# Changing a minibinder against quinol monooxygenase YgiN

The target was the quinol monooxygenase YgiN from Rhodovulum.

Target sequence: MGVILSGYFKVPPAHLEDIRAALPRHIRLSRGEPGCLCFDITEDPDQPGLFNVYEEFTDAEALRAHRRRCDASAWAEVSHGIQRHYTVTGLAP

Starting binder sequence: DEELIERLRRAGFELRVGRPRRSPDGAYVFALGARPPSSSSPQWVKHIIEADDREVFREAVRELYEELLREQ

Structure prediction before any mutation:
């Protein structure tokens, strides 16, 4: 069984264009990670600035590796300060 | 929000409430492990809230608890 992260993040209007511009590369790089099984981020068509998230990884180490790569990437700079609401399944509590 | 936690426990949730913390970049982070009172013995679900603003963070945490109460 894999690890599933799902939910959404909210982007303030002042950062919205930067997020939109950076997102395609962030998705492409994430999908290329060895342990990434699915990585979808889509802006809600009715709520500008709200992005729905669905990510699936082979195991907890793959998710941790994903977070380390993101923290060291341009995505970390662009996504600084956004509000995140995630549910994770497939991990021990 | 101790009141909301007690309401969830009375409703049958098993909860593992994390201590709020600050990430290295200064965001507020909260994690909640929850097992709802379902008859199908559901697995533990981990909820994560992150926000840069303290008041946004507090409101998001409260909203999480309220949403869990509504969905049972």
């Amino acid at each position: 069984m894999g690890v599933i992260l799902s939910g959404y993040f909210k982007v303030p209007p002042a950062h919205l264009e930067d997020i939109r511009a950076a997102l395609p590369r962030h998705i492409r790089l994430s999908r290329g990670e060895p342990g990434c099984l699915c990585f979808d981020i889509t802006e809600d068509p009715d709520q500008p600035g709200l992005f729905n998230v669905y990510e699936e990884f082979t195991d907890a180490e793959a998710l941790r590796a994903h977070r380390r790569r993101c923290d060291a990437s341009a995505w970390a700079e662009v996504s600084h300060g956004i509000q995140r609401h995630y549910t994770v399944t497939g991990l021990a509590p | 929000d101790e009141e909301l936690i007690e309401r969830l426990r009375r409703a049958g949730f098993e909860l593992r409430v994390g201590r709020p913390r600050r990430s290295p970049d200064g965001a507020y982070v909260f994690a909640l492990g929850a097992r709802p009172p379902s008859s199908s013995s559901p697995q533990w679900v981990k909820h994560i809230i992150e926000a840069d603003d303290r008041e946004v963070f507090r409101e998001a945490v409260r909203e999480l608890y309220e949403e869990l109460l509504r969905e049972q």

All structures and binding effects described here were computed, and none was measured in an experiment.

## A51L

Binder A51, on strand 4, rested against target Q83. The A51L mutant was predicted to lose affinity. It could not be placed reliably on the target, perhaps because leucine needed more room than the site offered.

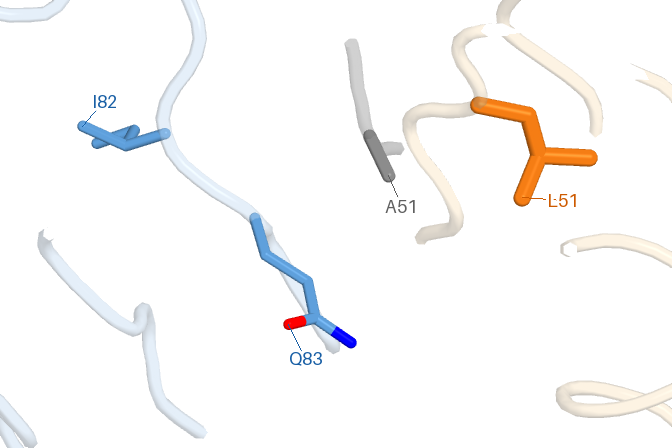
A51L laid onto the template's pose near target I82 and Q83, with the old side chain gray, the new one orange and target residues blue. Each close-up shows one of several predicted models, with close polar atoms joined by dashes; some don't hold up in repeat predictions, and the text doesn't count them.

## A51D

The same alanine next became aspartate. Should A51D be adopted, the model indicated, the target would be held more weakly. The pose was again uncertain, and since greasy and charged replacements had both suffered, added bulk seemed the common cause.

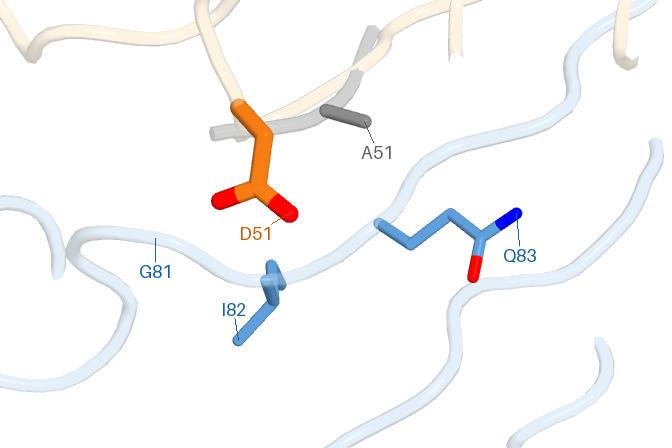
A51D laid onto the template's pose near target G81, I82 and Q83.

## I49T

Binder I49, also on strand 4, lay against target H85. The predicted affinity conferred by I49T trailed that of the template, and no dependable pose emerged. Threonine kept the β-branch but probably offered the histidine ring too little nonpolar surface.

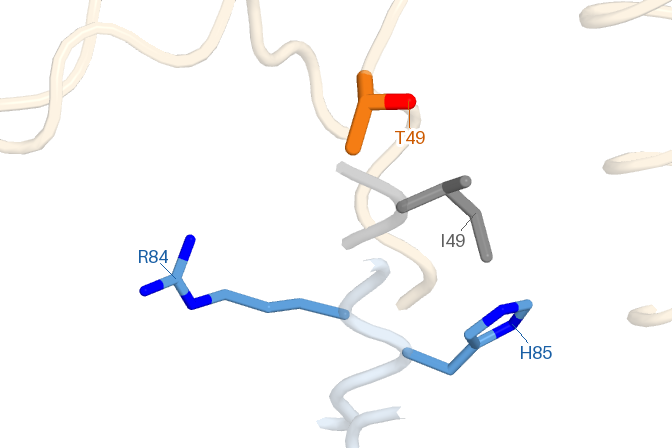
I49T laid onto the template's pose near target R84 and H85.

## I49Q

Glutamine then replaced the isoleucine facing target H85. As a result of I49Q, computed affinity was lost. The binding mode was unresolved, suggesting that a flexible amide could not stand in for a compact hydrocarbon.

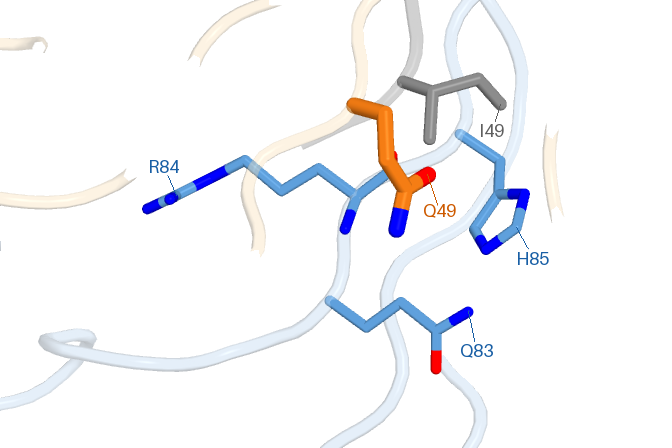
I49Q laid onto the template's pose near target Q83, R84 and H85.

## S40P

Binder S40 sat in a loop and had no consistent contact with the target. The S40P mutant roughly kept its predicted affinity, though its placement was uncertain. Stiffening this loop brought no evident benefit, and the serine stayed.

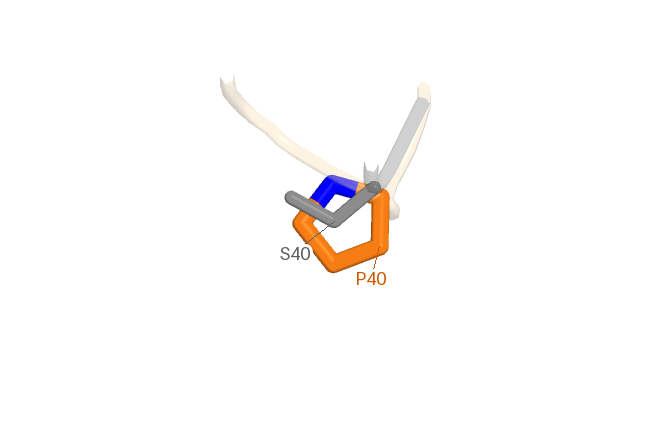
S40P, with no target residue close enough to be drawn.

## K46W+I48M+E50Q

Binder K46, I48 and E50 paired strand 4 with the target through backbone hydrogen bonds to V88, Y86 and R84, respectively. E50 also leaned on R84 and formed a salt bridge with it. With K46W+I48M+E50Q adopted, the target was expected to be held more weakly. No trustworthy pose was found. The new side chains may have disturbed the pairing, but their effects could not be separated.

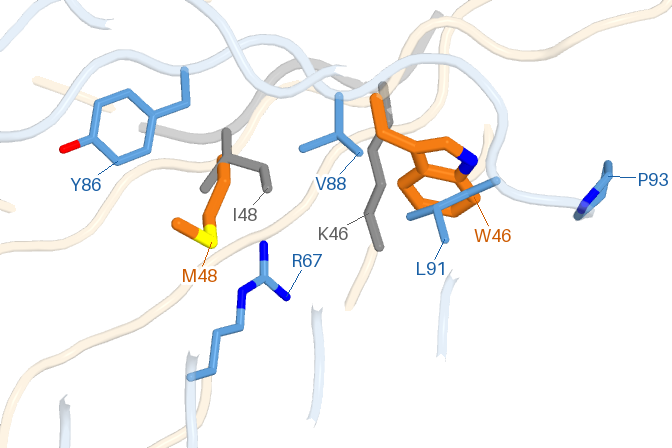
K46W and I48M near target R67, Y86, V88, L91 and P93.

## D25H+E50R+V56L

The binder's loop residue D25 touched target H80, E50 was paired with target R84, and V56 on helix 2 met target Q83. The modelled affinity conferred by D25H+E50R+V56L fell short of the template's, and the docking was doubtful. Repulsion between the new arginine and R84 was one possible contributor.

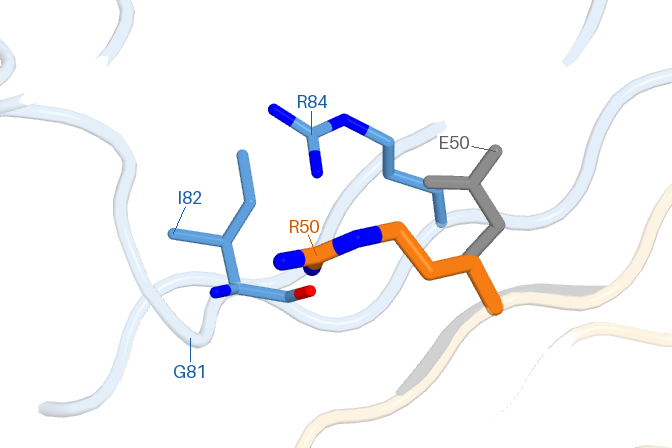
E50R laid onto the template's pose near target G81, I82 and R84.

## A27I

Binder A27, on strand 3, made no lasting contact with the target. As a result of A27I, predicted affinity was gained. The isoleucine reached target H80, apparently covering ring surface that a methyl group could not. This mutant became the template.

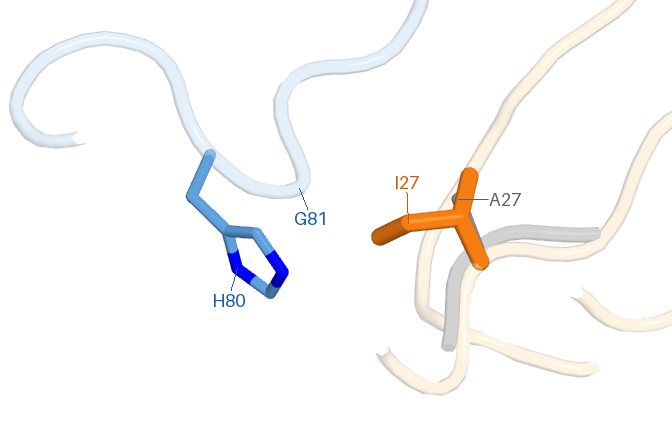
A27I near target H80 and G81.

## I48S

Binder I48 was hydrogen-bonded through its backbone to target Y86. The I48S mutant lost a great deal of predicted affinity and had no reliable pose. Serine has the same backbone groups, so the side chain evidently mattered, perhaps because isoleucine favors an extended strand.

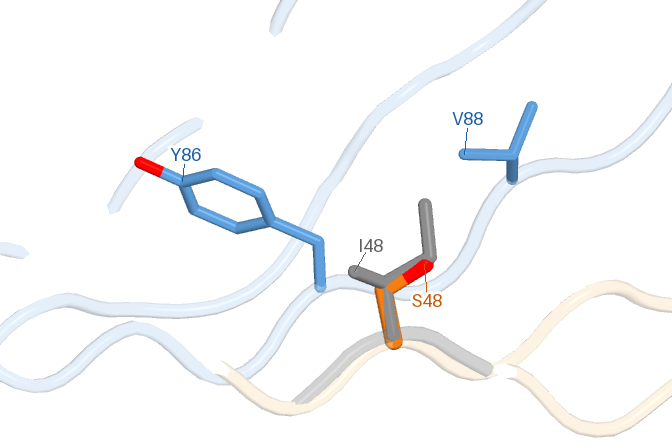
I48S laid onto the template's pose near target Y86 and V88.

## D25Y+I49W+E50Q

Binder D25, I49 and E50 contacted target H80, H85 and R84, respectively. Should D25Y+I49W+E50Q be adopted, the prediction ran, the target would be held far more weakly. The complex was poorly defined. Crowding by the aromatic rings was plausible, but no single change could be blamed.

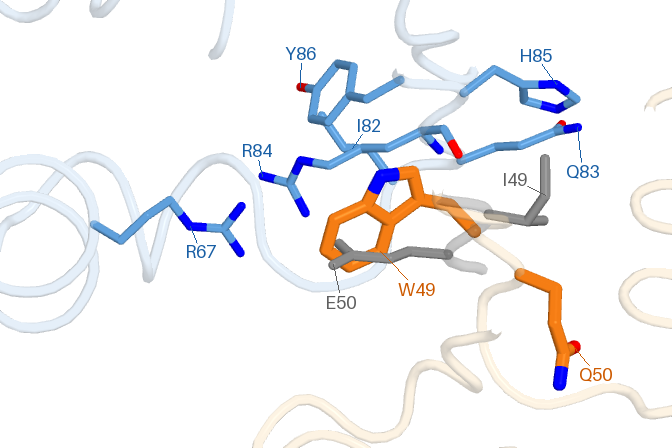
E50Q and I49W laid onto the template's pose near target R67 and I82 through Y86.

## R16V

Binder R16, on strand 1, lay against the target's terminal P93. The computed affinity conferred by R16V exceeded that of the template. Valine kept the contact, and a short, nonpolar, strand-favoring residue probably suited the proline ring better than a long charged one. R16V was carried forward.

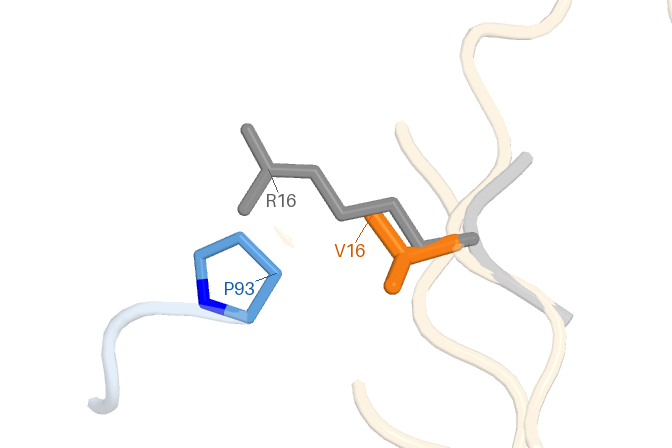
R16V near target P93.

## A51Y

In this template, binder A51 only grazed target Q83. As a result of A51Y, much of the predicted affinity was lost. No credible pose remained, which fitted the idea that this position had little space to spare.

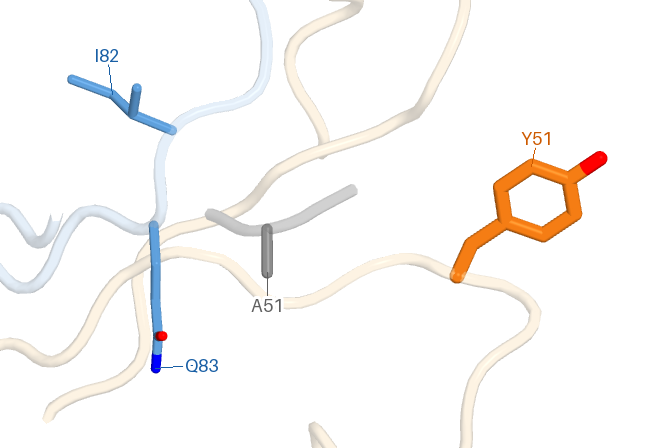
A51Y laid onto the template's pose near target I82 and Q83.

## I49L

Binder I49, against target H85, was exchanged for its isomer. The I49L mutant was predicted to lose affinity heavily. Leucine still touched H85, so the contacts did not explain the drop. Taken with threonine and glutamine, it suggested that both β-branching and nonpolar bulk mattered here.

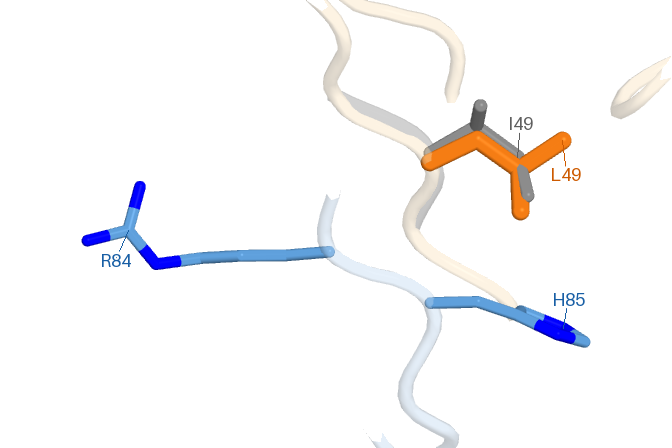
I49L near target R84 and H85.

## E50D

Binder E50 engaged target R84 by backbone hydrogen bonding, packing and a salt bridge. With E50D adopted, the target was expected to be held much more weakly. Aspartate kept all these interactions, but the pose shifted and binder I27 came away from target H80. The shorter side chain may have pulled the binder out of position, and preserving the charge was not enough.

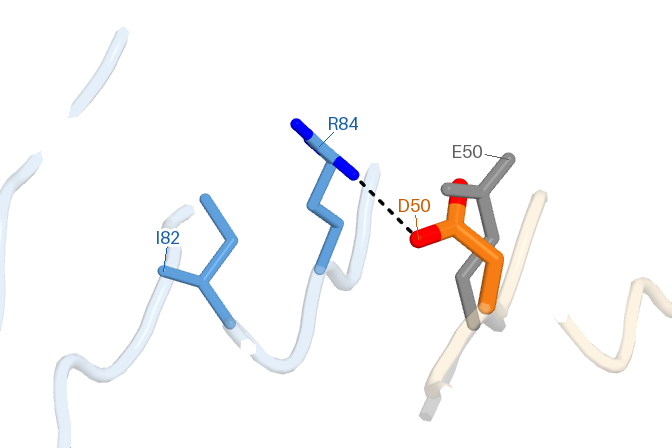
E50D near target I82 and R84.

## K46T

Binder K46 shared a backbone hydrogen bond with target V88. The predicted affinity conferred by K46T surpassed the template's. The bond persisted and no new contact appeared, so the gain may have come from threonine's preference for β-strands. K46T joined the template.

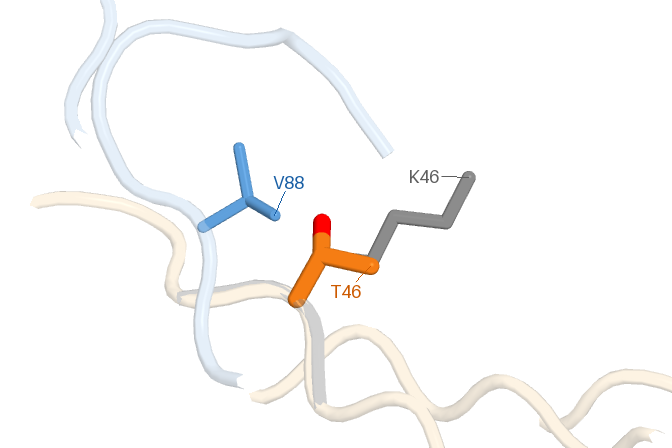
K46T near target V88.

## D25G

Binder D25 rested on target H80. As a result of D25G, modelled affinity was lost, and the template stood. Glycine only brushed the histidine, so removing the side chain probably cost useful contact and may have loosened the loop.

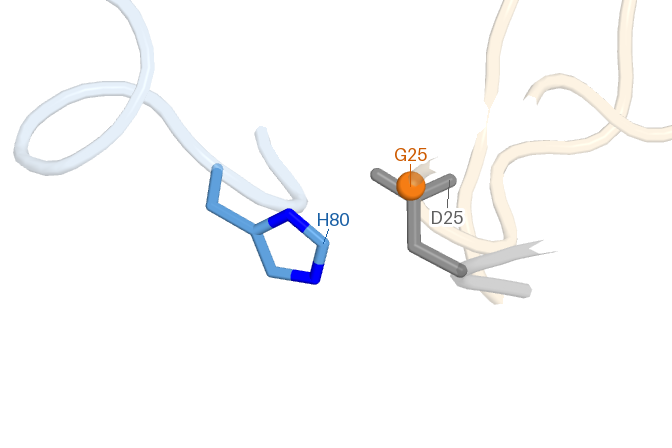
D25G near target H80.

## G33V+I48Q+E50R

Binder G33, on strand 3, lightly touched target P93, while I48 and E50 paired with target Y86 and R84. The G33V+I48Q+E50R mutant suffered a large predicted loss of affinity and could not be docked convincingly. Losing I48 had been costly before, and an arginine again faced R84, but neither change was isolated here.

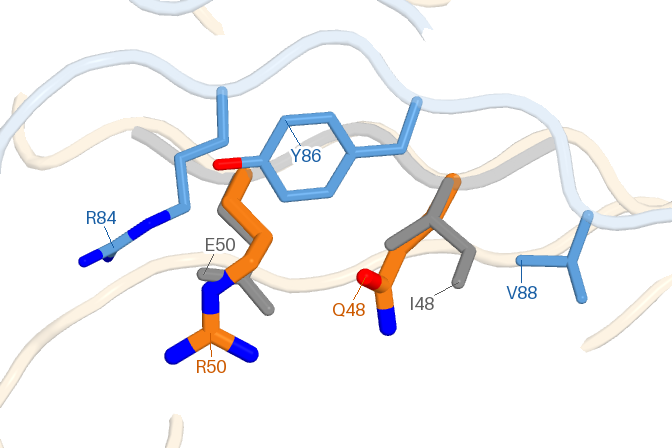
E50R and I48Q laid onto the template's pose near target R84, Y86 and V88.

## Q43N+E50I+A51G

The binder's loop residue Q43 skimmed target T89 and G90, E50 held its salt bridge to target R84, and A51 sat against target Q83. Should Q43N+E50I+A51G be adopted, the model indicated, the target would be held more tightly.

N43 made no persistent contact. I50 gave up the salt bridge but kept the backbone bond and packing with R84. G51 lightly touched target G81, I82 and Q83, and binder D52 gained a backbone hydrogen bond to G81. Glycine may have let the strand approach more closely while isoleucine steadied it, though the credit could not be divided. All three changes were kept.

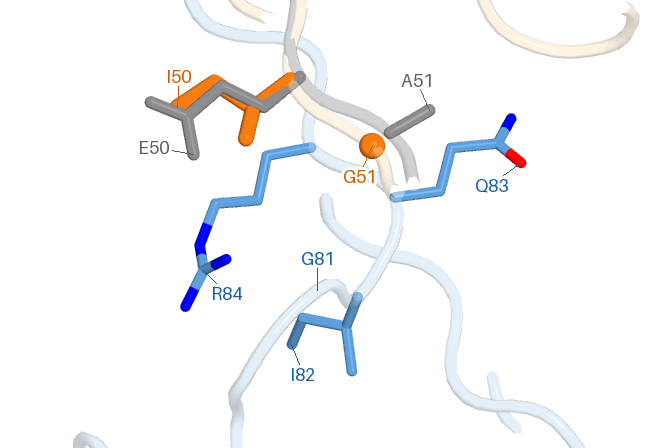
E50I and A51G near target G81, I82, Q83 and R84.

## The final design

The best design combined R16V+A27I+Q43N+K46T+E50I+A51G. Its predicted binding was far better than that of the starting binder, and its interface was modelled with confidence. In it, binder D25 also hydrogen-bonded to target H80, and I27 covered both H80 and G81.

Final binder sequence: DEELIERLRRAGFELVVGRPRRSPDGIYVFALGARPPSSSSPNWVTHIIIGDDREVFREAVRELYEELLREQ

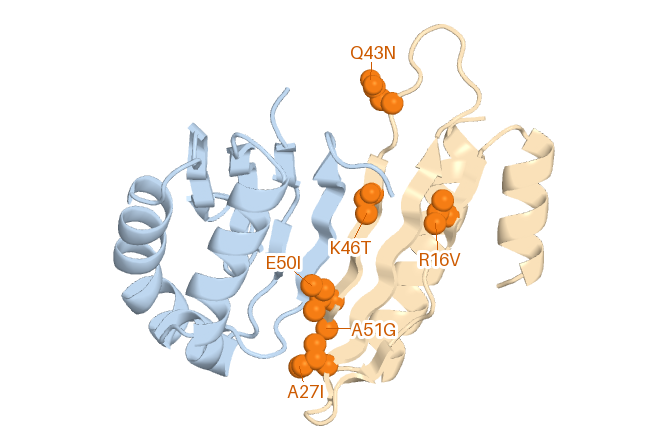
The whole final complex, with the target pale blue, the binder pale orange and the side chains that differ from the start as orange spheres.

## What this target wants from a binder

The predictions favored strand pairing, with the backbones of binder T46, I48, I50 and D52 bonded to target V88, Y86, R84 and G81. β-branched side chains suited this strand: threonine at 46 and isoleucine at 48 and 49, the latter against target H85. Isoleucine at 50 with glycine at 51 did well as part of a combined change, so the salt bridge to target R84 appeared dispensable in that setting.

On the flanks, the model preferred a compact nonpolar residue at binder 16 against target P93, and isoleucine at 27 with aspartate retained at 25 against target H80. Binder W44 on target P93, V45 on T87 and T89, and V56 on Q83 completed the interface, though none was tested alone.

The predictions argued against anything larger than alanine at binder 51, polar residues at 48 or 49, even leucine at 49, aspartate at 50 and glycine at 25. Arginine at 50, opposite target R84, was also suspect, although it was only tried alongside other changes.